# Substitutions in a minibinder against a Nocardia PIN domain protein

The target was a PIN domain-containing protein from Nocardia.

Target sequence: MIVLDTGALIGLEKGKPRCVGLLAEAVRRKTQIVVPATVLAQAWRNDPRQHPIRRLLKTDTVTTVVLDETAATAIGAVLAASGTADVVDAHVIVVARALRADRVVTADPDDLTALDPAVRLVVV

Starting binder: MSEVERLRELNDRSYVEADEYLDRRLERAKREDSELAERIAEALIRLFIAFLYGWVAINALEEAEQ

Predicted starting complex, target first:
């Protein structure tokens, strides 16, 4: 199971080699892929160029995870503990912890490492 | 426009046209024939995988020509 951050979705949209290669293999191998709803809100603009994101989300092994009250309070705790304010990055961390994800796929590992030094990342 | 960029455009355009066609067929099949709808949904996933590996192949070609 892997969790995608916003940079991973944008990288797919733009055809970045590491993003495309990783996601092609993940879809082919039926790896469970999780997209936090806040990540999708940050990335999605209803642009025709985003057709790869649209099809990814319709893939049977891809799940979007909502921001519910349980997640919201956990996000608040992460932000308080880290002294930071990025709700979307904190939601990625909260989702990865809750689902015991193997990796978070990110274009910018420093932001996530600041929230959780123990998080396991794939950098794209 | 470079050869690699032309290949990327061809890969993208070919995929979008086929995806839109099959997606319209899927919507009709969902109403009329659930078995057909399942087959079309499976084809759409395989088409997406083929599109992504098309990008992988084109990216590898670009790297080899550097």
């Amino acid at each position: 199971m892997i969790v995608l951050d916003t940079g991973a979705l944008i990288g797919l949209e733009k055809g970045k080699p590491r993003c495309v290669g990783l996601l092609a293999e993940a879809v082919r191998r039926k790896t469970q892929i999780v997209v936090p709803a806040t990540v999708l809100a940050q990335a999605w603009r209803n642009d025709p160029r985003q057709h790869p994101i649209r099809r990814l989300l319709k893939t049977d092994t891809v799940t979007t995870v909502v921001l519910d009250e349980t997640a919201a309070t956990a996000i608040g705790a992460v932000l308080a503990a880290s002294g930071t304010a990025d709700v979307v990055d904190a939601h990625v961390i909260v989702v990865a912890r809750a689902l015991r994800a193997d990796r978070v796929v990110t274009a910018d590992p420093d932001d996530l490492t600041a929230l959780d030094p123990a998080v396991r990342l794939v950098v794209v | 426009m470079s050869e690699v960029e032309r290949l990327r455009e061809l890969n993208d355009r070919s995929y979008v046209e086929a995806d839109e066609y099959l997606d319209r067929r899927l919507e009709r099949a969902k109403r009329e024939d659930s078995e057909l709808a399942e087959r079309i949904a499976e084809a759409l996933i395989r088409l997406f995988i083929a599109f992504l590996y098309g990008w992988v192949a084109i990216n590898a070609l670009e790297e080899a020509e550097q």

All structures and outcomes described here are computed predictions, and none has been checked by experiment.

## The two helices facing the target

Trial 1 made I49M in the starting design, which served as the first reference, meaning the best design so far. On binder helix 2, I49 lay against target V27 and R28. The modelled interface deteriorated. Methionine reached the same two residues, so the contacts did not explain the difference, though a more flexible side chain may cost more to hold in place.

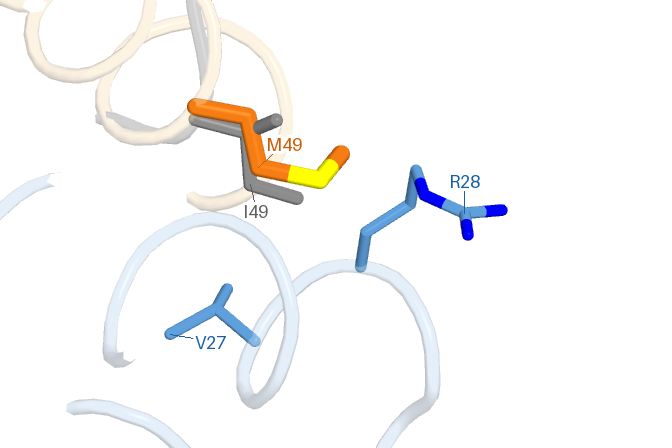
I49M beside target V27 and R28, with the old side chain in gray, the new one in orange and target residues in blue. In every panel, a dashed line is a polar contact in that particular model; only those that persist from model to model count as bonds in the text.

Trial 2 combined L7A, F51Y and W55D. Binder L7 had no stable target contact, F51 rested on target H51 and P52, and W55 covered target G15, V20 and P52. The modelled interface deteriorated sharply, and the binder could not be placed reliably. A carboxylate beside that largely nonpolar patch was a plausible cause, but was not tested alone.

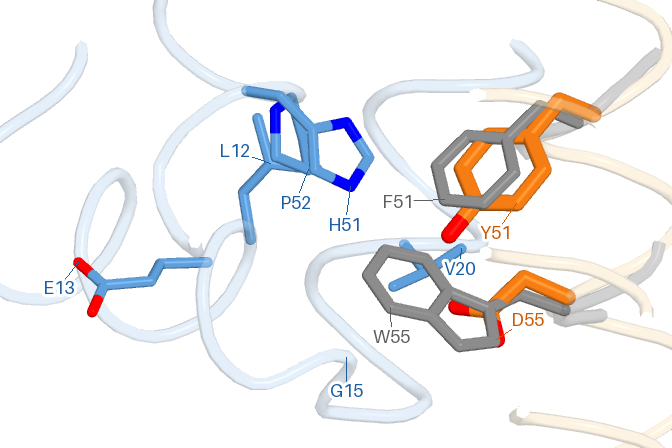
W55D and F51Y laid onto the earlier pose, near target G15, V20, H51 and P52.

Trial 3 introduced Y15H, I45Y and V56E. Binder Y15 contacted target H51, I45 grazed target V27 and D60, and V56 met target V20. Overall, the modelled interface held steady. Y45 leaned on target V27 and K30 and hydrogen-bonded to the target backbone at V27 and R28, but H15 and E56 made only glancing contacts, and binder F48, L52 and Y53 each lost an interaction. Gains and losses may have cancelled, and the reference was retained.

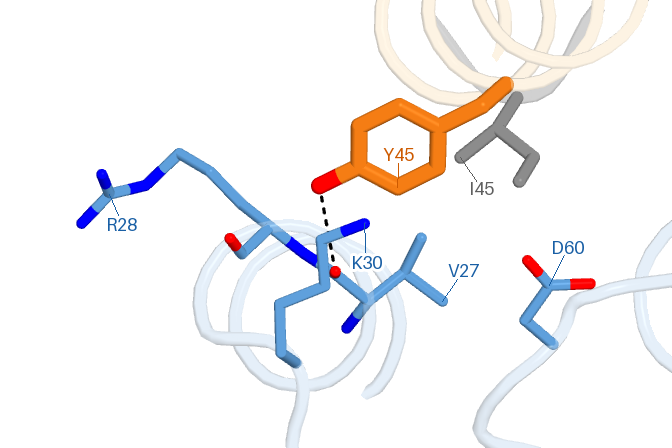
I45Y with target V27, R28, K30 and D60.

Trial 4 made S14T on helix 1, where the serine had no lasting contact with the target. The modelled interface was essentially unchanged. Threonine found no partner either, which probably explained the result, and it was not kept.

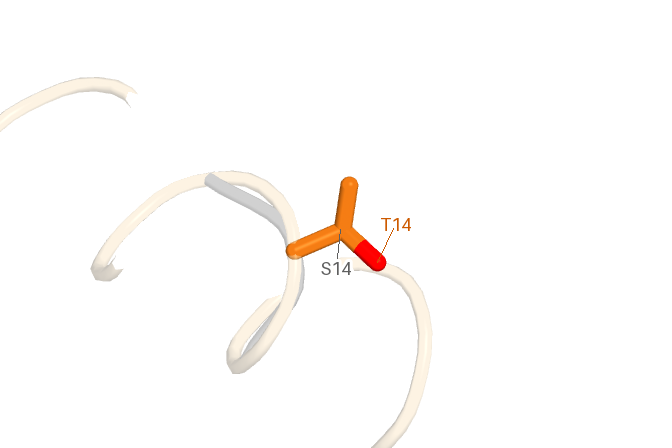
S14T, with no target residue near enough to be drawn.

## Around target H51 and R55

Trial 5 brought together D19Y, D23W and L44W. Binder D19 formed a salt bridge with target R55, D23 paired with target R55 and K58, and L44 lay against the same arginine. A large deterioration of the modelled interface followed, leaving no dependable pose. Removing two acids from a basic patch probably hurt, and three bulky rings may also have crowded it.

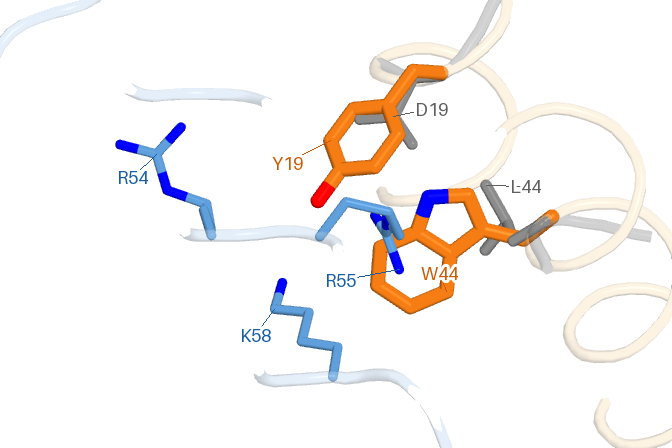
D19Y and L44W superimposed on the earlier pose, with target R54, R55 and K58.

Trial 6 tested Y15F, removing the hydroxyl from a ring that rested on target H51. The modelled interface improved, and this variant became the reference. F15 kept the histidine contact and also reached target R55, although binder F48 lost touch with target P52. The ring may have settled more easily without a polar group that needed water or a hydrogen-bond partner.

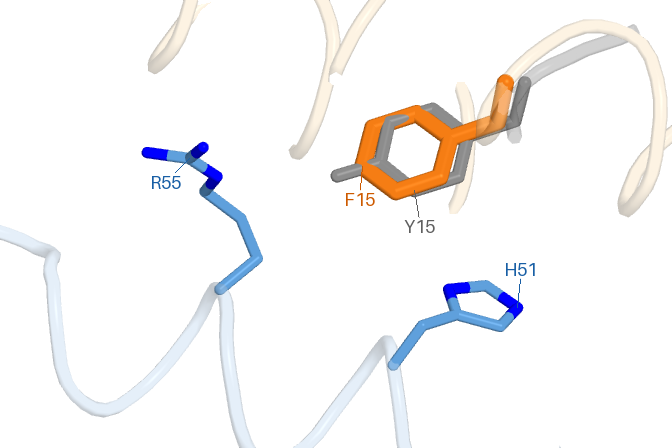
Y15F beside target H51 and R55.

Trial 7 applied D19Y, F48E and W55R. Binder D19 now bridged to target R54 and R55, F48 sat among target V27, R55 and L56, and W55 still covered target G15, V20 and P52. The modelled interface deteriorated severely, with no reliable placement of the binder. Likely contributors were the loss of salt bridges and the arrival of charges where aromatic rings had packed.

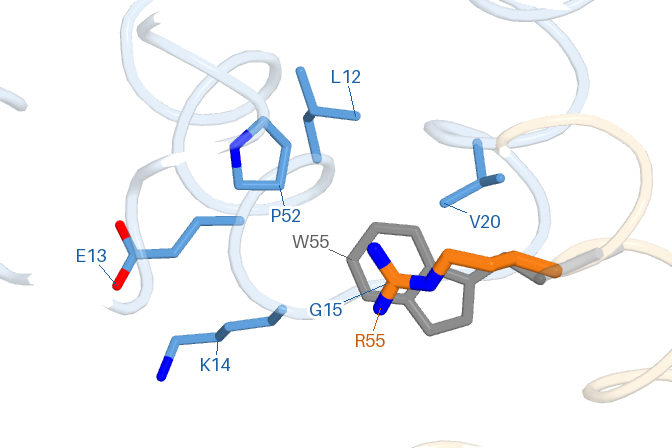
W55R laid onto the earlier pose, near target E13, K14, G15, V20 and P52.

## The hydrophobic patch around target P52 and L56

Trial 8 combined F15I, F48L and W55H. Binder F15 touched target H51 and R55; F48 touched target V27, R55 and L56; and W55 touched target G15, V20 and P52. The modelled interface deteriorated greatly, and the pose shifted. L48 met target P52, R55 and L56, but I15 had no stable partner and H55 only brushed target G15. Binder D12 and I49 also lost target H51 and V27, respectively. Shrinking three aromatic side chains together probably left too little surface to hold the earlier arrangement.

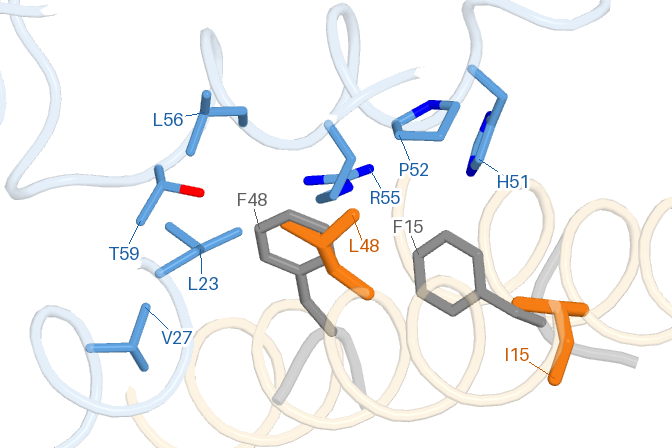
F48L and F15I with target V27, H51, P52, R55 and L56.

Trial 9 introduced D12L, V16I and F48W. Binder D12 and V16 both contacted target H51, the aspartate with a hydrogen bond, while F48 lay on target V27, R55 and L56. The modelled interface improved, and all three substitutions entered the reference.

In a shifted pose, W48 spanned target L12, L23, A24, V27, P52, R55 and L56 and hydrogen-bonded to the backbone of P52. Binder L12 met target R49, I16 met target P48 and H51, and binder D19 and E20 picked up that histidine too, while F15, I49 and F51 each gave up a contact. Tryptophan seemed well suited, offering a broad ring for the nonpolar patch and an NH for a backbone carbonyl, but its contribution was not isolated.

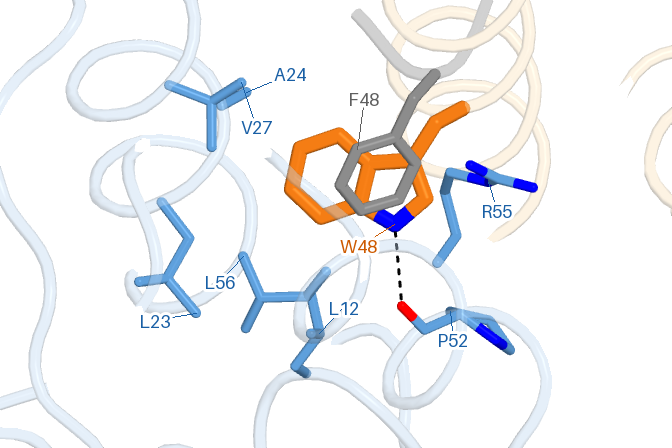
F48W among target L12, L23, A24, V27, P52, R55 and L56.

Trial 10 made L12D, W48M and Y53V. Binder L12 rested on target R49, W48 filled the hydrophobic patch, and Y53 touched target V20. The modelled interface deteriorated steeply, and the pose became uncertain. Methionine lacks both the breadth and the hydrogen-bond donor of tryptophan, which may have mattered alongside reduced packing at the other two sites.

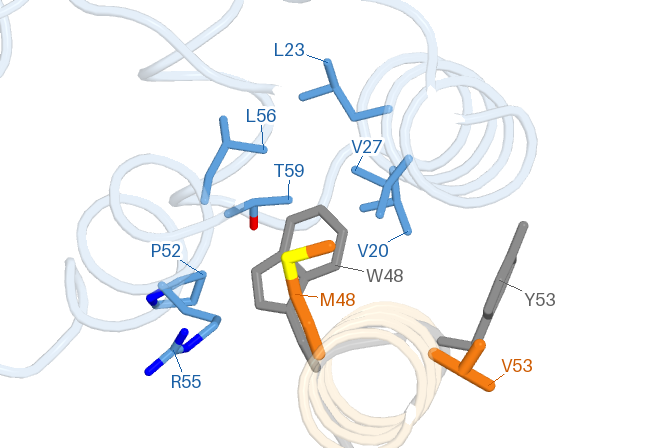
W48M and Y53V with target V20, L23, V27, P52, R55 and L56.

Trial 11 tested L12F, D19N and L52I. Binder L12 contacted target R49, D19 hydrogen-bonded to target H51 and paired with target R55, and L52 lay against target L12 and V20. Here the modelled interface deteriorated heavily, yielding no trustworthy pose. Asparagine cannot form a salt bridge, isoleucine branches closer to the backbone than leucine, and phenylalanine adds bulk; any of these could have contributed.

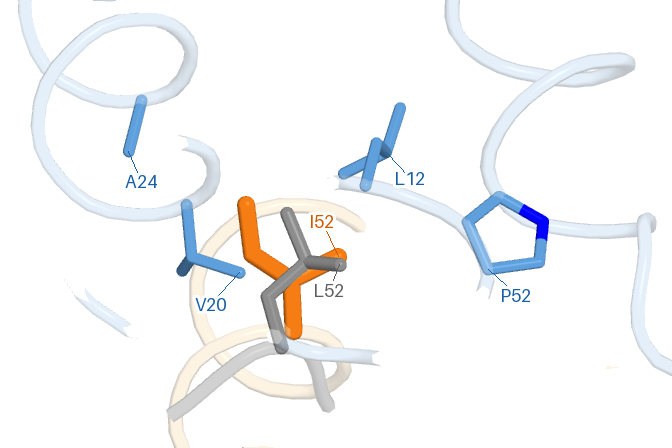
L52I near target L12, V20, A24 and P52.

Trial 12 applied L44D, W48D and W55R. Binder L44 touched target R55, W48 occupied the hydrophobic patch, and W55 met target G15 and hydrogen-bonded to the backbone of target E13. The modelled interface deteriorated drastically, and no convincing placement emerged. Burying an aspartate among nonpolar residues was probably costly, whatever attraction the nearby arginine offered.

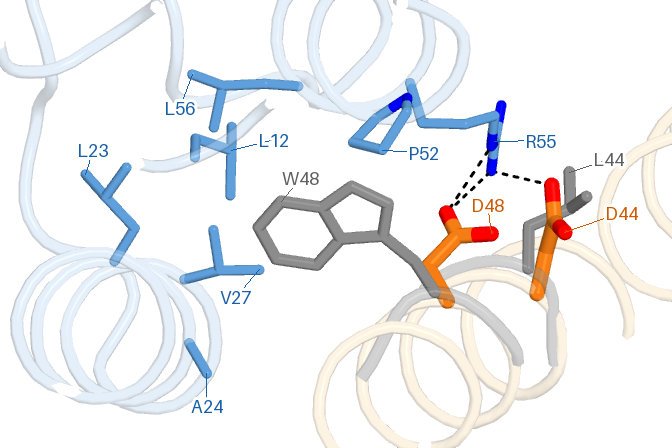
W48D and L44D with target L23, V27, P52, R55 and L56.

Trial 13 made the single substitution L52V, where the leucine contacted target L12 and V20. The modelled interface deteriorated. Valine kept both partners, and binder Y53 gained target A24, so the contacts alone gave no explanation. The shorter reach of valine, or its lower preference for helices, might have been responsible.

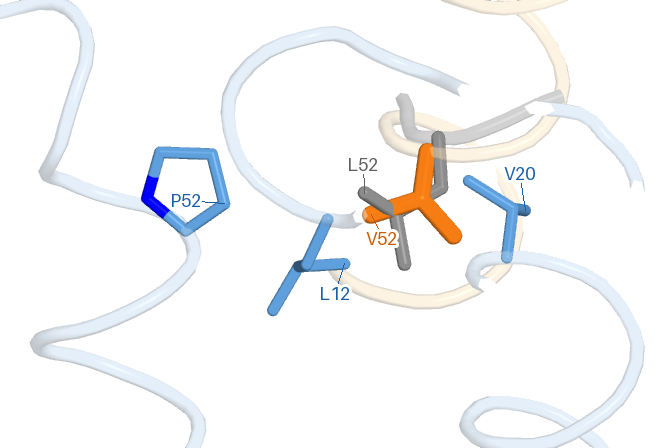
L52V beside target L12, V20 and P52.

## The residues surrounding the hydrophobic patch

Trial 14 combined E20L, F51I and Y53W, at binder positions that touched target H51, P52 and V20, respectively. The result was a deterioration of the modelled interface. L20 kept the histidine and W53 covered target V20 and G21, but I51 had no steady partner, and binder W55 traded target E13 and G15 for P52. Losing the ring at position 51 or the W55 hydrogen bond may have outweighed the new packing.

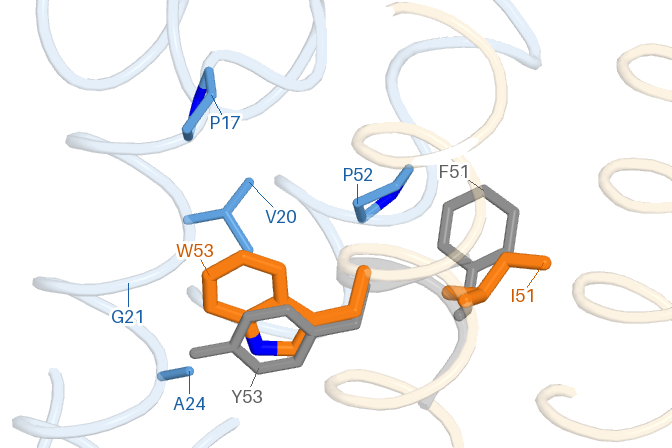
Y53W and F51I with target P17, V20, G21, A24 and P52.

Trial 15 introduced D19F, D23S and I49A. Binder D19 engaged target H51 and R55, D23 formed salt bridges with target R55 and K58, and I49 rested on target A24. The modelled interface deteriorated sharply, leaving the binder's position unresolved. As in trial 5, removal of both acids was a likely factor, though the smaller side chain at 49 could have added to it.

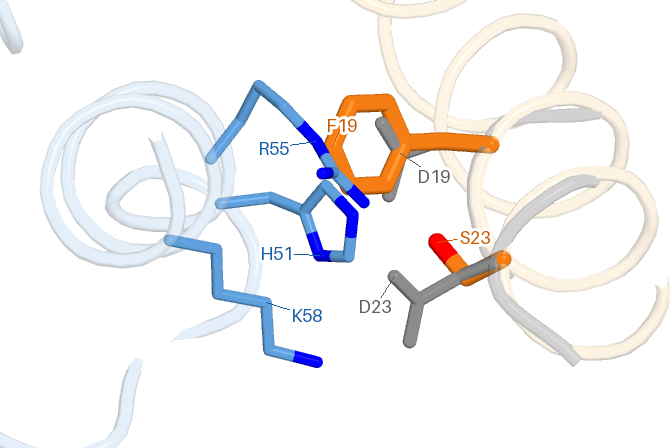
D19F and D23S superimposed on the earlier pose, with target H51, R55 and K58.

Trial 16 tested A41K, F51Y and W55S. Binder A41 had no stable contact, F51 lay on target P52, and W55 touched target G15 and hydrogen-bonded to the backbone of target E13. The modelled interface improved, making this variant the reference. K41 formed a salt bridge with target D60, Y51 stayed on target P52, S55 only skimmed target G15, and binder L12 gained target P48.

The new charge pair may have helped, although the substitutions were not separated. Since F51Y and the loss of W55 were both tolerated here, the trouble in trial 2 more likely came from the aspartate, L7A or the earlier pose.

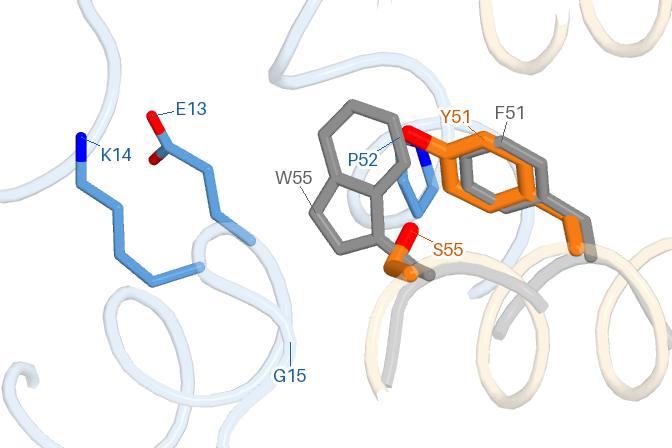
W55S and F51Y near target E13, K14, G15 and P52.

Trial 17 made L12D, I16E and I49V. Binder L12 contacted target P48 and R49, I16 contacted target P48 and H51, and I49 contacted target A24 and R28. The modelled interface deteriorated. D12 scarcely reached target R49 despite their opposite charges, E16 kept only target H51, and V49 kept only target A24. Thinner nonpolar packing, including the uncovering of target P48, was a reasonable explanation.

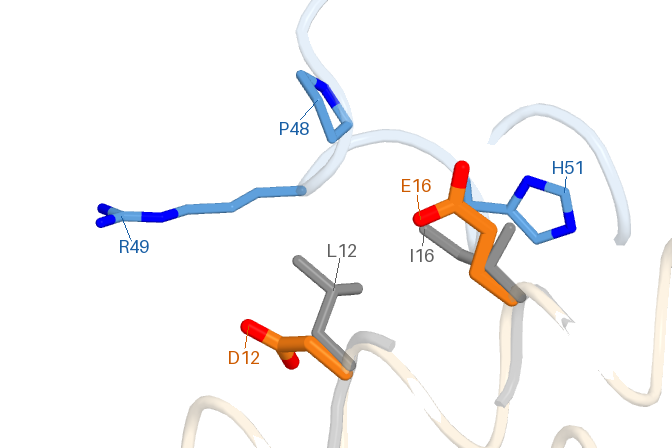
I16E and L12D with target P48, R49 and H51.

Trial 18 applied L52P to the helix 2 leucine that lay against target L12 and V20. The modelled interface deteriorated greatly. The proline touched target G15 and V20, and although salt bridges appeared elsewhere, binder I16, E20 and W48 lost target P48, H51 and V27, respectively. Proline lacks the backbone NH needed for helical hydrogen bonding, so it probably distorted the helix and disturbed distant contacts.

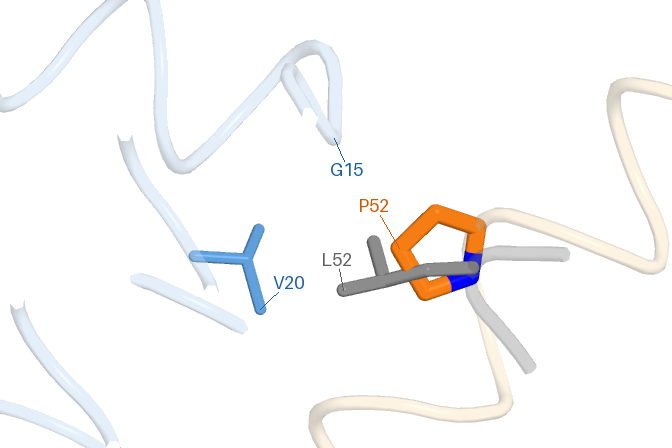
L52P near target G15 and V20, with the old binder laid onto the new pose.

Trial 19 tested I16V on helix 1, where the isoleucine touched target P48 and H51. The modelled interface stayed about level, and the reference kept I16. Valine held the histidine but not the proline, suggesting that this extra contact mattered little and that V16I was probably not the main source of the gain in trial 9.

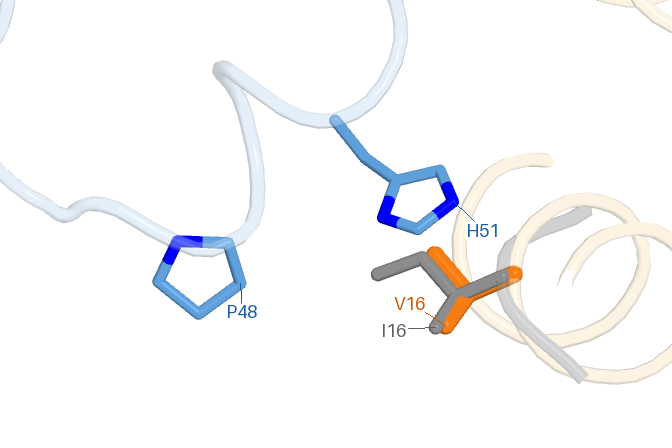
I16V beside target P48 and H51.

## The interface as a whole

The best design was the reference from trial 16, carrying D12L, Y15F, V16I, A41K, F48W, F51Y and W55S. Its modelled interface was greatly improved over the start and was predicted with confidence.

Final binder: MSEVERLRELNLRSFIEADEYLDRRLERAKREDSELAERIKEALIRLWIAYLYGSVAINALEEAEQ

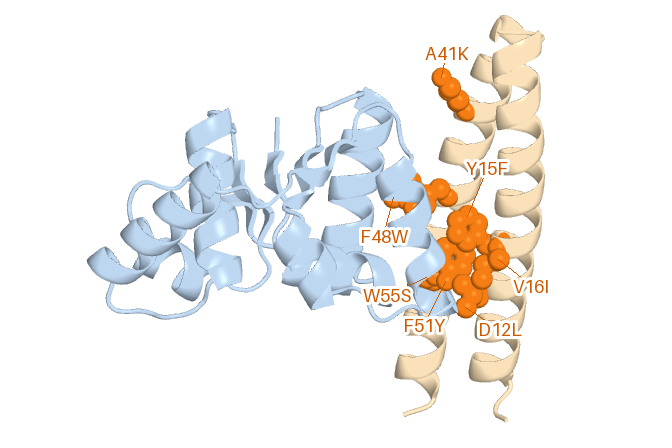
The whole final complex, with the target in pale blue, the binder in pale orange and side chains that differ from the start as orange spheres.

On helix 2, the predictions favored tryptophan at binder position 48, covering the target's hydrophobic patch and hydrogen-bonding to the backbone of target P52. Single substitutions supported leucine at 52, against target L12 and V20, and isoleucine over methionine at 49. With less direct evidence, they also favored an aromatic ring at 51 and lysine at 41 opposite target D60, while serine sufficed at 55.

On helix 1, the predictions favored phenylalanine at 15 against target H51, aspartates at 19 and 23 facing the basic patch of target R55 and K58, and nonpolar side chains at 12 and 16, where 16 accepted either isoleucine or valine. They argued against proline or valine at 52. They also disfavored designs that replaced the aspartates, put a smaller or charged residue at 48, or put a charge at 55, although those changes were only seen in combination with others.